The starting design is a nanobody that sits against a largely helical surface of a helix-turn-helix domain protein from Spirochaetota. All structures and binding effects described here come from computation, and none has been measured.

Target: MSDSEVCQVNDSNDEVMDIERAARFLKCGTSTLYRYVCHRSIPCIKMGSRTLFKRSDLLVWLDQYRRDPVGFLPPGRQVS

Starting nanobody: QVQLQESGGGLVQAGGSLRLSCAASGSSDIPLYDGWYRQAPGKQRELVAAINLIDRAYYANSVKGRFTISRDNAANTVYLQMNSLKPEDTAVYYCNVQELSFTGELEDYWGQGTQVTVSS

Predicted complex (target, then binder):
Amino acid sequence: MSDSEVCQVNDSNDEVMDIERAARFLKCGTSTLYRYVCHRSIPCIKMGSRTLFKRSDLLVWLDQYRRDPVGFLPPGRQVS
Amino acid sequence: QVQLQESGGGLVQAGGSLRLSCAASGSSDIPLYDGWYRQAPGKQRELVAAINLIDRAYYANSVKGRFTISRDNAANTVYLQMNSLKPEDTAVYYCNVQELSFTGELEDYWGQGTQVTVSS
């Protein structure tokens, strides 16, 4: 139900963001985002000394942590 | 680390409204979810509402249509507008933030809770 309704407004341009714009998108500081980049825990594009981020890549990456509102637990129906 | 400060709870008559606020401060990783949970006496803590990084909101069925979660990113504050309150909404309400650390681990932060009491 909720997943099928999510797709209606997400077909905008695939924005490429610099570190400042990506940090605002992720609601974190730029130094925080650089730590993720250095740890190789976030998808990014290296162009020489520049670090860039595709909005679509970040959304796919964030989706792997998505949880439904009933349980913030992995699948498997653990007893609460 | 993240510190959460809740406000806005109290006593209200059935049919009334309250707005809860949760102000976040301190250093932060990526905040995947902000949410409100509640725990009534003798019951387990349950999710009330959550809002993710891209402002998609989720609600428990028991509050859908009556409660609204929202976020003010400039103030690092999450709100829960509670309308048409019923005595069964009486509980301690907890603010929660779930963050993704740079090592890929999920970390939960909780407020101390604010009492909401709805009298009939």

Numbering is sequential along each chain, and residues belong to the nanobody unless marked as the target's. In CDR1, Ile30 nestles among target Leu26, Cys28, Tyr36 and Trp61. In CDR2, Leu53 meets target Leu26 and Leu62, and Ile54 meets target Phe25. In CDR3, Leu100 rests on target Tyr36, Trp61 and Tyr65, while Phe102 covers target Arg35, Tyr36 and His39.

## Variant 1

Problem: What does Gln98→Arg + Gly104→Leu do in CDR3?

Solution: It ranks better and becomes the best design so far. Gly104 only grazed target Tyr65, whereas leucine reaches target Ser41, Trp61 and Tyr65 as the nanobody repositions. Arg98 finds no stable partner. Covering the aromatic rings probably helps, though neither replacement is tested alone.

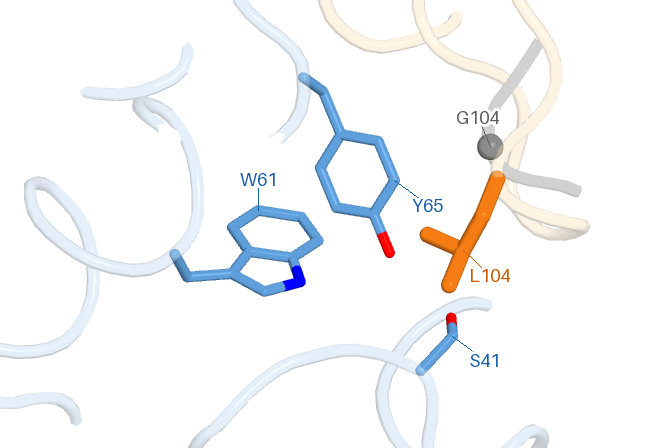
Gly104→Leu beside target Ser41, Trp61 and Tyr65, with the old side chain gray, the new one orange and target residues blue. Each close-up shows one of several predicted models, with close polar atoms joined by dashes; the text goes by what most predictions agree on, which may be fewer bonds.

## Variant 2

Problem: How does Leu53→Val + Tyr59→Phe + Phe102→Asp fare?

Solution: It ranks far worse. Valine keeps leucine's partners, and position 59 stays off the interface. Asp102 merely brushes target Arg35, giving up target Tyr36, His39 and Ser41. That loss plausibly outweighs a new salt bridge from Asp55 to target Lys27.

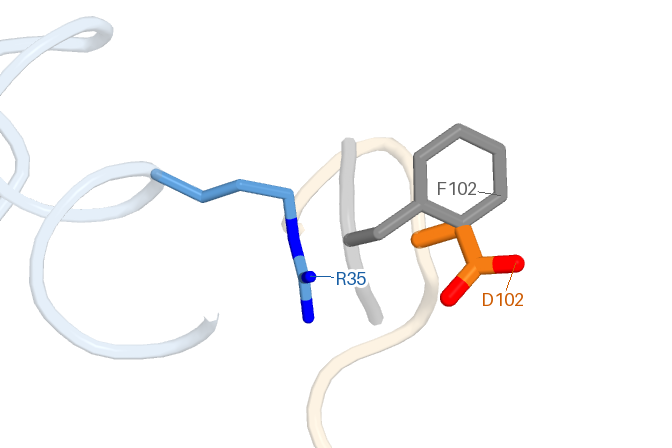
Phe102→Asp near target Arg35, with the old binder laid onto the new pose.

## Variant 3

Problem: What follows from Asn52→Gln + Leu100→Pro?

Solution: The pair is predicted to be very harmful, and the nanobody cannot be placed reliably. Asn52 had no lasting contact, but Leu100 touched target Trp61 and Tyr65 and made a backbone hydrogen bond to target Tyr36. Proline, shorter and lacking a backbone NH, may disrupt both roles.

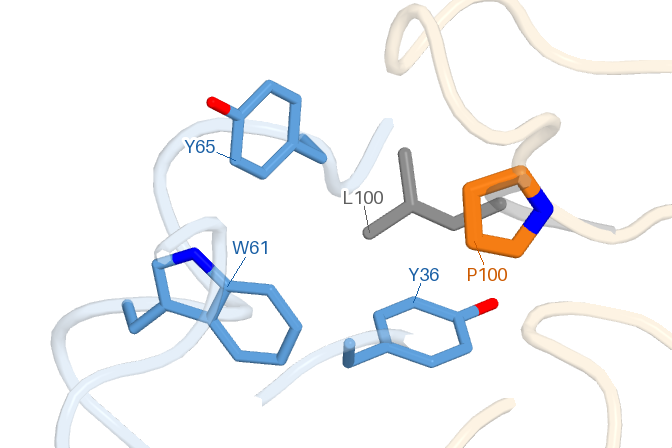
Leu100→Pro near target Tyr36, Trp61 and Tyr65, with the variant laid onto the earlier pose.

## Variant 4

Problem: What is the effect of Ile30→Val + Leu100→Ile + Phe102→Leu?

Solution: The variant ranks far worse, with no dependable placement. All three original residues hydrogen-bonded to target Tyr36 through the backbone. The replacements stay hydrophobic, so side-chain shape may matter here.

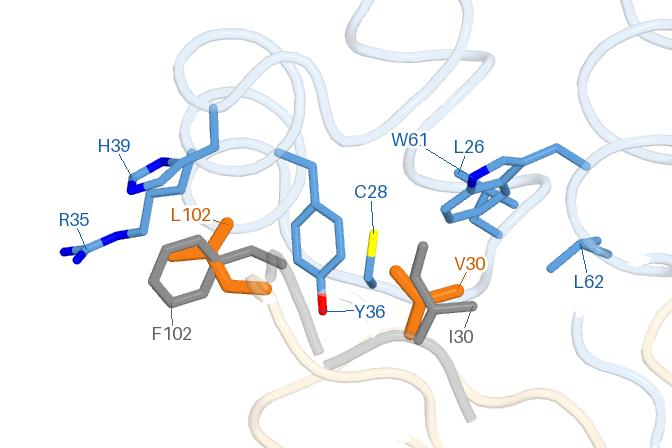
Phe102→Leu and Ile30→Val around target Leu26, Tyr36, His39 and Trp61.

## Variant 5

Problem: Where does Ala50→Trp + Phe102→Gln rank?

Solution: It ranks far worse. Trp50 presses on target Pro69, which alanine hardly reached. Gln102 keeps phenylalanine's neighbors but loses the backbone hydrogen bond to target Tyr36. The contacts do not explain so large a drop.

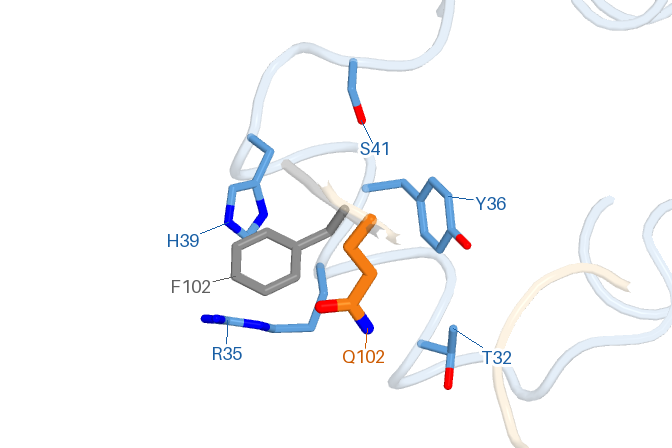
Phe102→Gln beside target Arg35, Tyr36, His39 and Ser41.

## Variant 6

Problem: What happens with Leu32→Ser + Leu100→Ile + Leu104→His?

Solution: This set is predicted to be very harmful and leaves the docking uncertain. All three leucines lay near target Tyr65, Leu32 only loosely. More polar or differently branched side chains may cover that ring poorly.

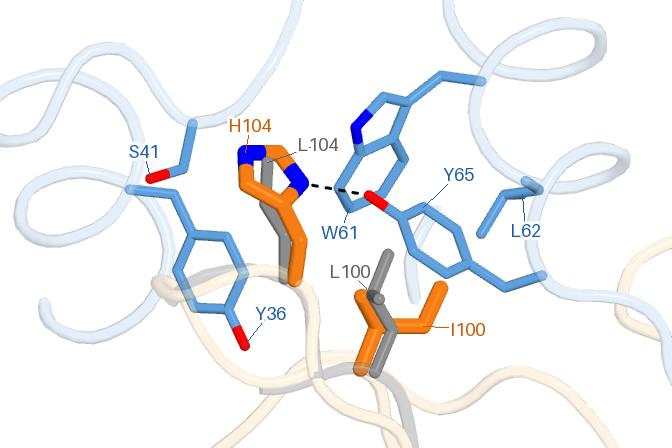
Leu100→Ile and Leu104→His near target Tyr36, Trp61 and Tyr65.

## Variant 7

Problem: How does CDR3 take Ser101→Asp + Phe102→Pro + Leu104→Asn?

Solution: The design ranks worse. Position 101 stays peripheral, and Pro102 keeps phenylalanine's neighbors without its hydrogen bond to target Tyr36. Asn104 hydrogen-bonds to target Tyr65 but leaves target Trp61 and Ser41, possibly a poor trade. Arg98 also ends up near the like-charged target Arg67.

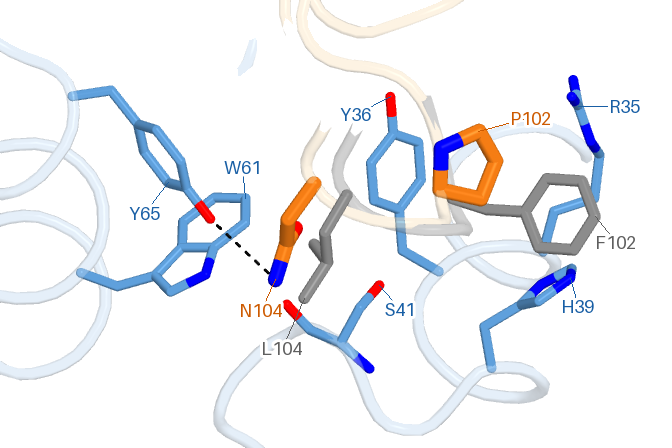
Phe102→Pro and Leu104→Asn with target Tyr36, His39, Trp61 and Tyr65.

## Variant 8

Problem: What comes of Ser101→Ile + Leu104→Phe?

Solution: It ranks far worse, and no convincing complex emerges. Ser101 only skimmed target Tyr36, while Leu104 fitted against target Ser41, Trp61 and Tyr65. Either larger side chain might crowd the loop.

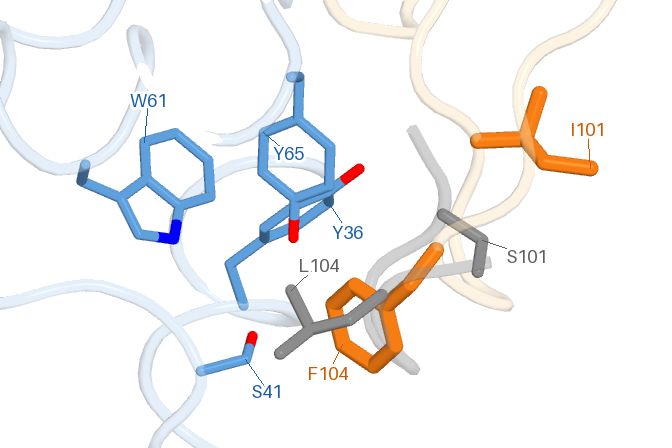
Leu104→Phe and Ser101→Ile near target Tyr36, Ser41, Trp61 and Tyr65.

## Variant 9

Problem: How does Ser101→Glu + Phe102→His compare?

Solution: The pair is predicted to be harmful. Glu101 remains marginal. His102 occupies phenylalanine's site but drops the hydrogen bond to target Tyr36, and Leu104 slips off target Tyr65. A more polar ring may suit the site less well.

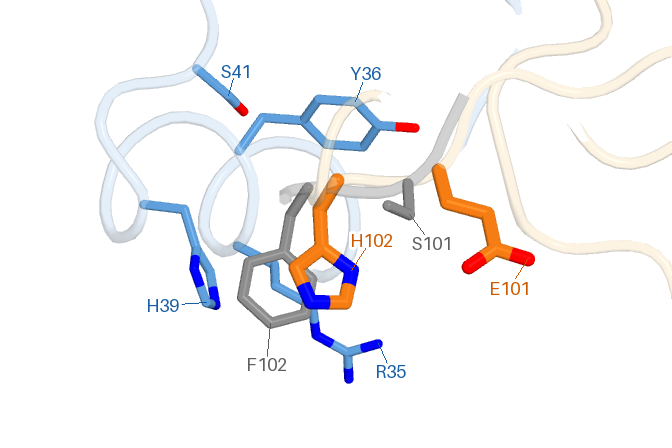
Phe102→His and Ser101→Glu beside target Arg35, Tyr36 and His39.

## Variant 10

Problem: And Ser101→His + Phe102→Leu?

Solution: This ranks worse. His101 adds little contact. Leu102 loses target Arg35 and exchanges the backbone hydrogen bond to target Tyr36 for one to target His39. Covering less of this patch may be the cost.

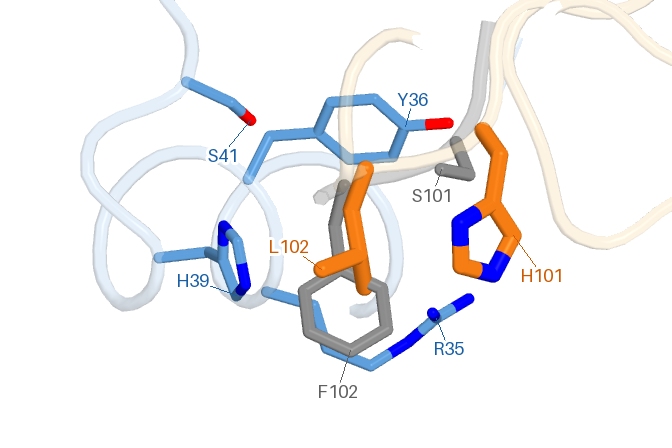
Phe102→Leu and Ser101→His beside target Arg35, Tyr36 and His39.

## Variant 11

Problem: What does Leu32→Phe + Tyr33→Pro do in CDR1?

Solution: It is predicted to be very harmful, with the nanobody's position unresolved. Leu32 lightly touched target Leu62 and Tyr65. Tyr33 hydrogen-bonded to the backbone of target Arg67, which proline's side chain cannot do, and proline may also bend the loop.

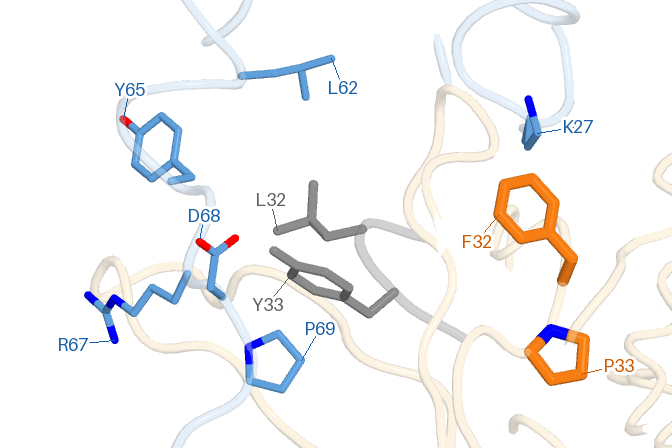
Tyr33→Pro and Leu32→Phe near target Leu62, Tyr65 and Arg67, with the variant laid onto the earlier pose.

## Variant 12

Problem: What is the outcome of Pro31→Tyr + Leu104→Gln?

Solution: The variant ranks far worse and has no trustworthy placement. Pro31 leaned on target Lys27 and may have stiffened CDR1. Glutamine puts a polar amide where leucine met target Trp61 and Tyr65. Either could be responsible.

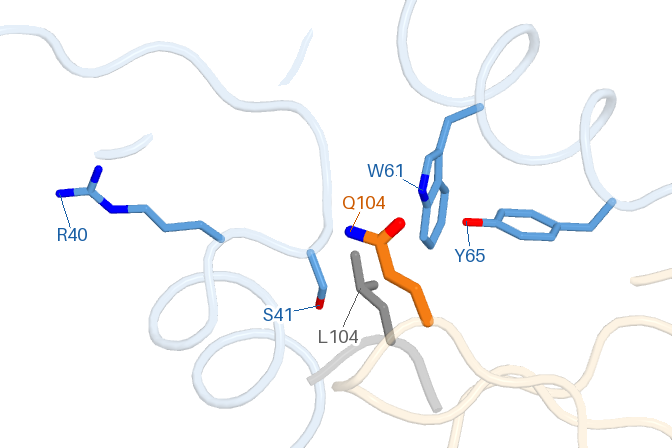
Leu104→Gln near target Ser41, Trp61 and Tyr65.

## Variant 13

Problem: How does Leu104→Arg + Leu106→Asp rank?

Solution: Far worse, and the modelled arrangement is unreliable. Leu106 only grazed target Arg67, so the likelier difficulty is putting a charge on Leu104's aromatic patch.

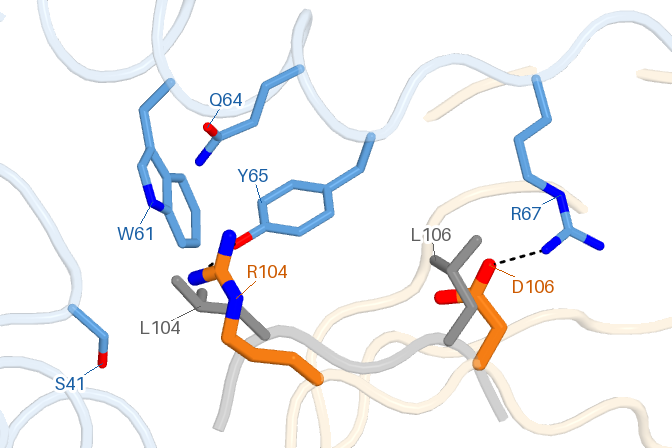
Leu104→Arg and Leu106→Asp near target Trp61, Tyr65 and Arg67.

## Variant 14

Problem: What does Asp29→Gly + Ser101→Asp bring?

Solution: It is predicted to be harmless, ranking about the same, and is not kept. Position 29 has only glancing contacts either way, and Asp101 gains a backbone hydrogen bond to target Tyr36. Both positions seem fairly tolerant.

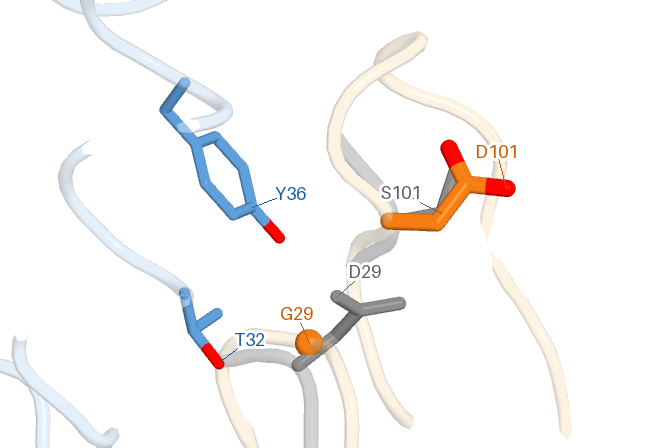
Asp29→Gly and Ser101→Asp beside target Thr32 and Tyr36.

## Variant 15

Problem: How does Asn52→Asp + Phe102→Pro fare?

Solution: The pair is predicted to be helpful and is carried forward. Asp52 just reaches the oppositely charged target Arg66. Pro102 holds target Arg35, Tyr36, His39 and Ser41, though without the hydrogen bond to target Tyr36. The nanobody resettles, and Arg56 forms a salt bridge with target Asp63. Pro102 also appeared in variant 7, so that setback may owe more to its other replacements.

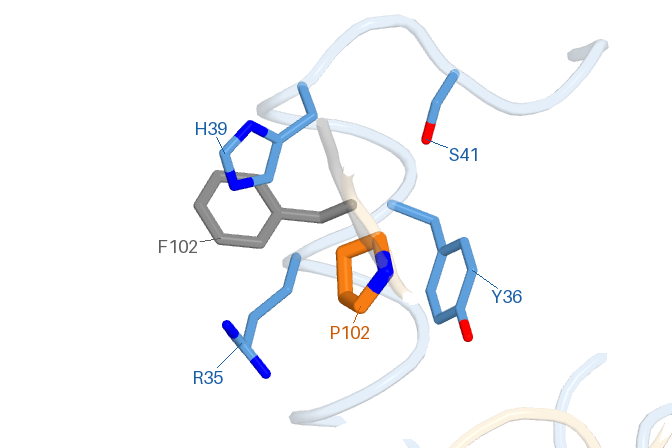
Phe102→Pro against target Arg35, Tyr36, His39 and Ser41.

## Variant 16

Problem: What follows from Leu53→Ile + Arg98→Leu + Thr103→Arg?

Solution: It ranks better, and all three are kept. Ile53 leaves target Leu62 but gains a backbone hydrogen bond to target Lys27. Leu98 lies against target Arg67, probably a more comfortable neighbor than another positive charge. Arg103 touches target His39, as threonine did. Tyr33 regains its hydrogen bond to target Arg67's backbone, while the Arg56 salt bridge disappears.

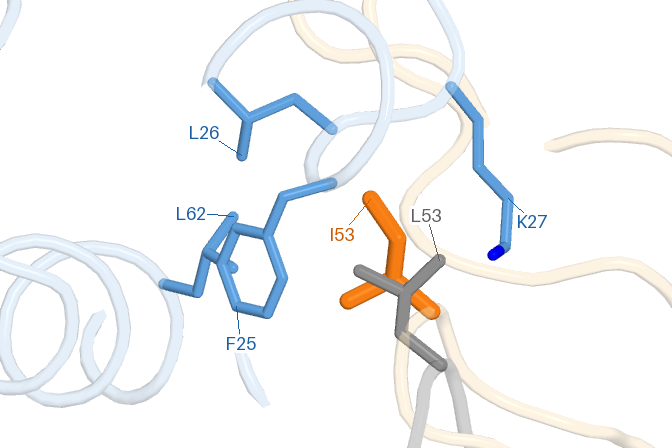
Leu53→Ile near target Phe25, Leu26, Lys27 and Leu62.

## Variant 17

Problem: What is the effect of Ser28→Asp + Leu98→Arg?

Solution: The design ranks worse. Position 28 stays at the rim, and Arg98 touches target Phe72 instead of target Arg67. These contacts do not single out a cause.

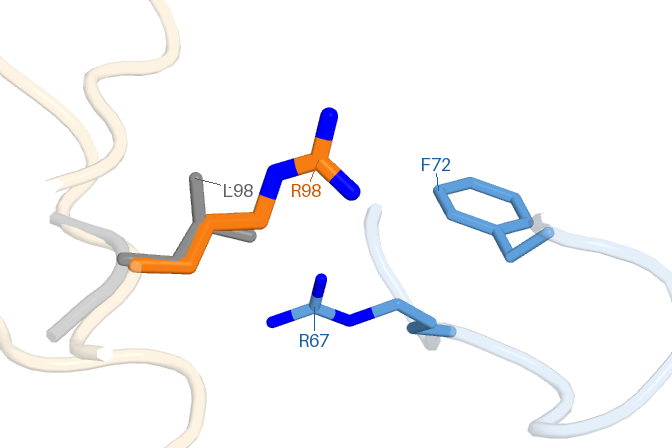
Leu98→Arg near target Arg67 and Phe72.

## Variant 18

Problem: Where does Ile54→Leu + Leu98→Arg rank?

Solution: About level with the best design so far, which stays. Leu54 keeps target Phe25 and adds target Leu59, while Arg98 again moves to target Phe72. Either Arg98 costs little, pointing to Asp28 in variant 17, or Leu54 offsets it.

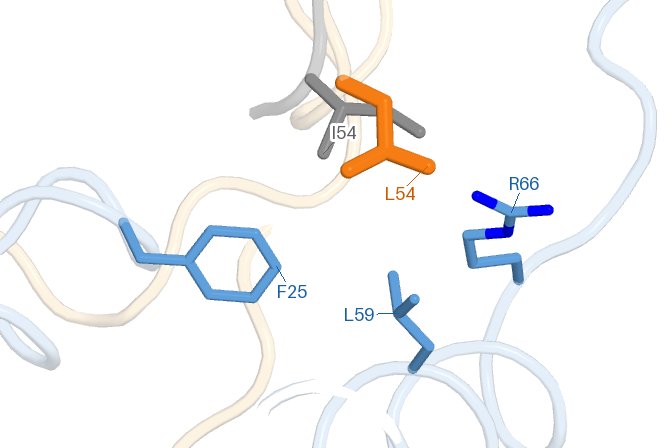
Ile54→Leu near target Phe25, Leu59 and Arg66.

## Variant 19

Problem: What happens with Tyr33→Phe + Ile53→Leu?

Solution: The pair is predicted to be harmful. Leu53 keeps isoleucine's contacts and regains target Leu62. Phe33, lacking the hydroxyl, loses both the hydrogen bond and the close contact with target Arg67, making it the likelier cause.

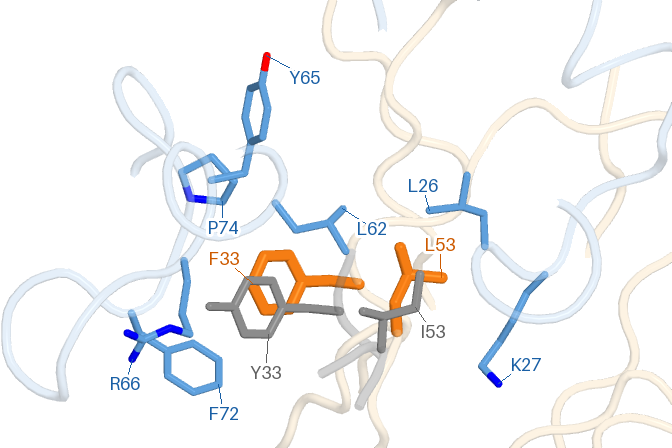
Ile53→Leu and Tyr33→Phe near target Leu26, Lys27, Tyr65 and Arg66.

## The final design

Variant 16 is the overall best. It carries Asn52→Asp + Leu53→Ile + Gln98→Leu + Phe102→Pro + Thr103→Arg + Gly104→Leu and ranks far better than the start, with moderate confidence in its predicted interface.

Final nanobody: QVQLQESGGGLVQAGGSLRLSCAASGSSDIPLYDGWYRQAPGKQRELVAAIDIIDRAYYANSVKGRFTISRDNAANTVYLQMNSLKPEDTAVYYCNVLELSPRLELEDYWGQGTQVTVSS

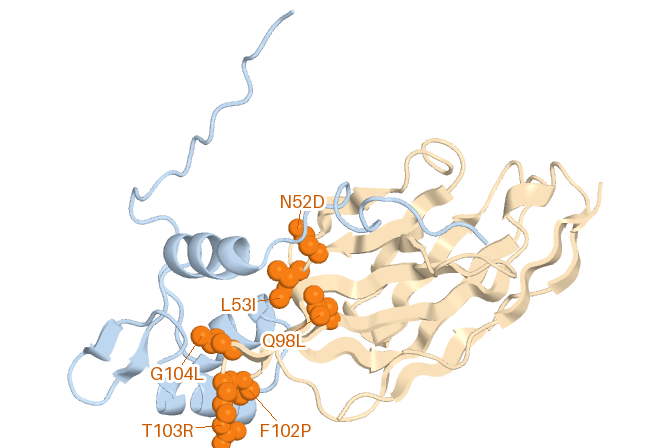
The final complex, with the target pale blue, the binder pale orange and side chains that differ from the start as orange spheres.

## What this target wants

The predictions favor aliphatic side chains around target Tyr36, Trp61 and Tyr65, notably Ile30 and Leu100, each with a backbone hydrogen bond to target Tyr36. They also favor leucine at 104: every variant replacing it ranks lower, although in the final model it retains only target Ser41.

At 102, proline or phenylalanine suits target Arg35, Tyr36 and His39. Hydrophobic residues at 53 and 54 cover target Phe25 and Leu26. Near target Arg67, the predictions favor Tyr33 with its hydroxyl and, less clearly, leucine at 98.

They disfavor polar or charged residues at 102 and 104, a bulky ring at 104, and proline at 33 or 100. Even conservative replacements at 30 and 100 look risky. Because replacements always come in groups, these preferences remain inferences.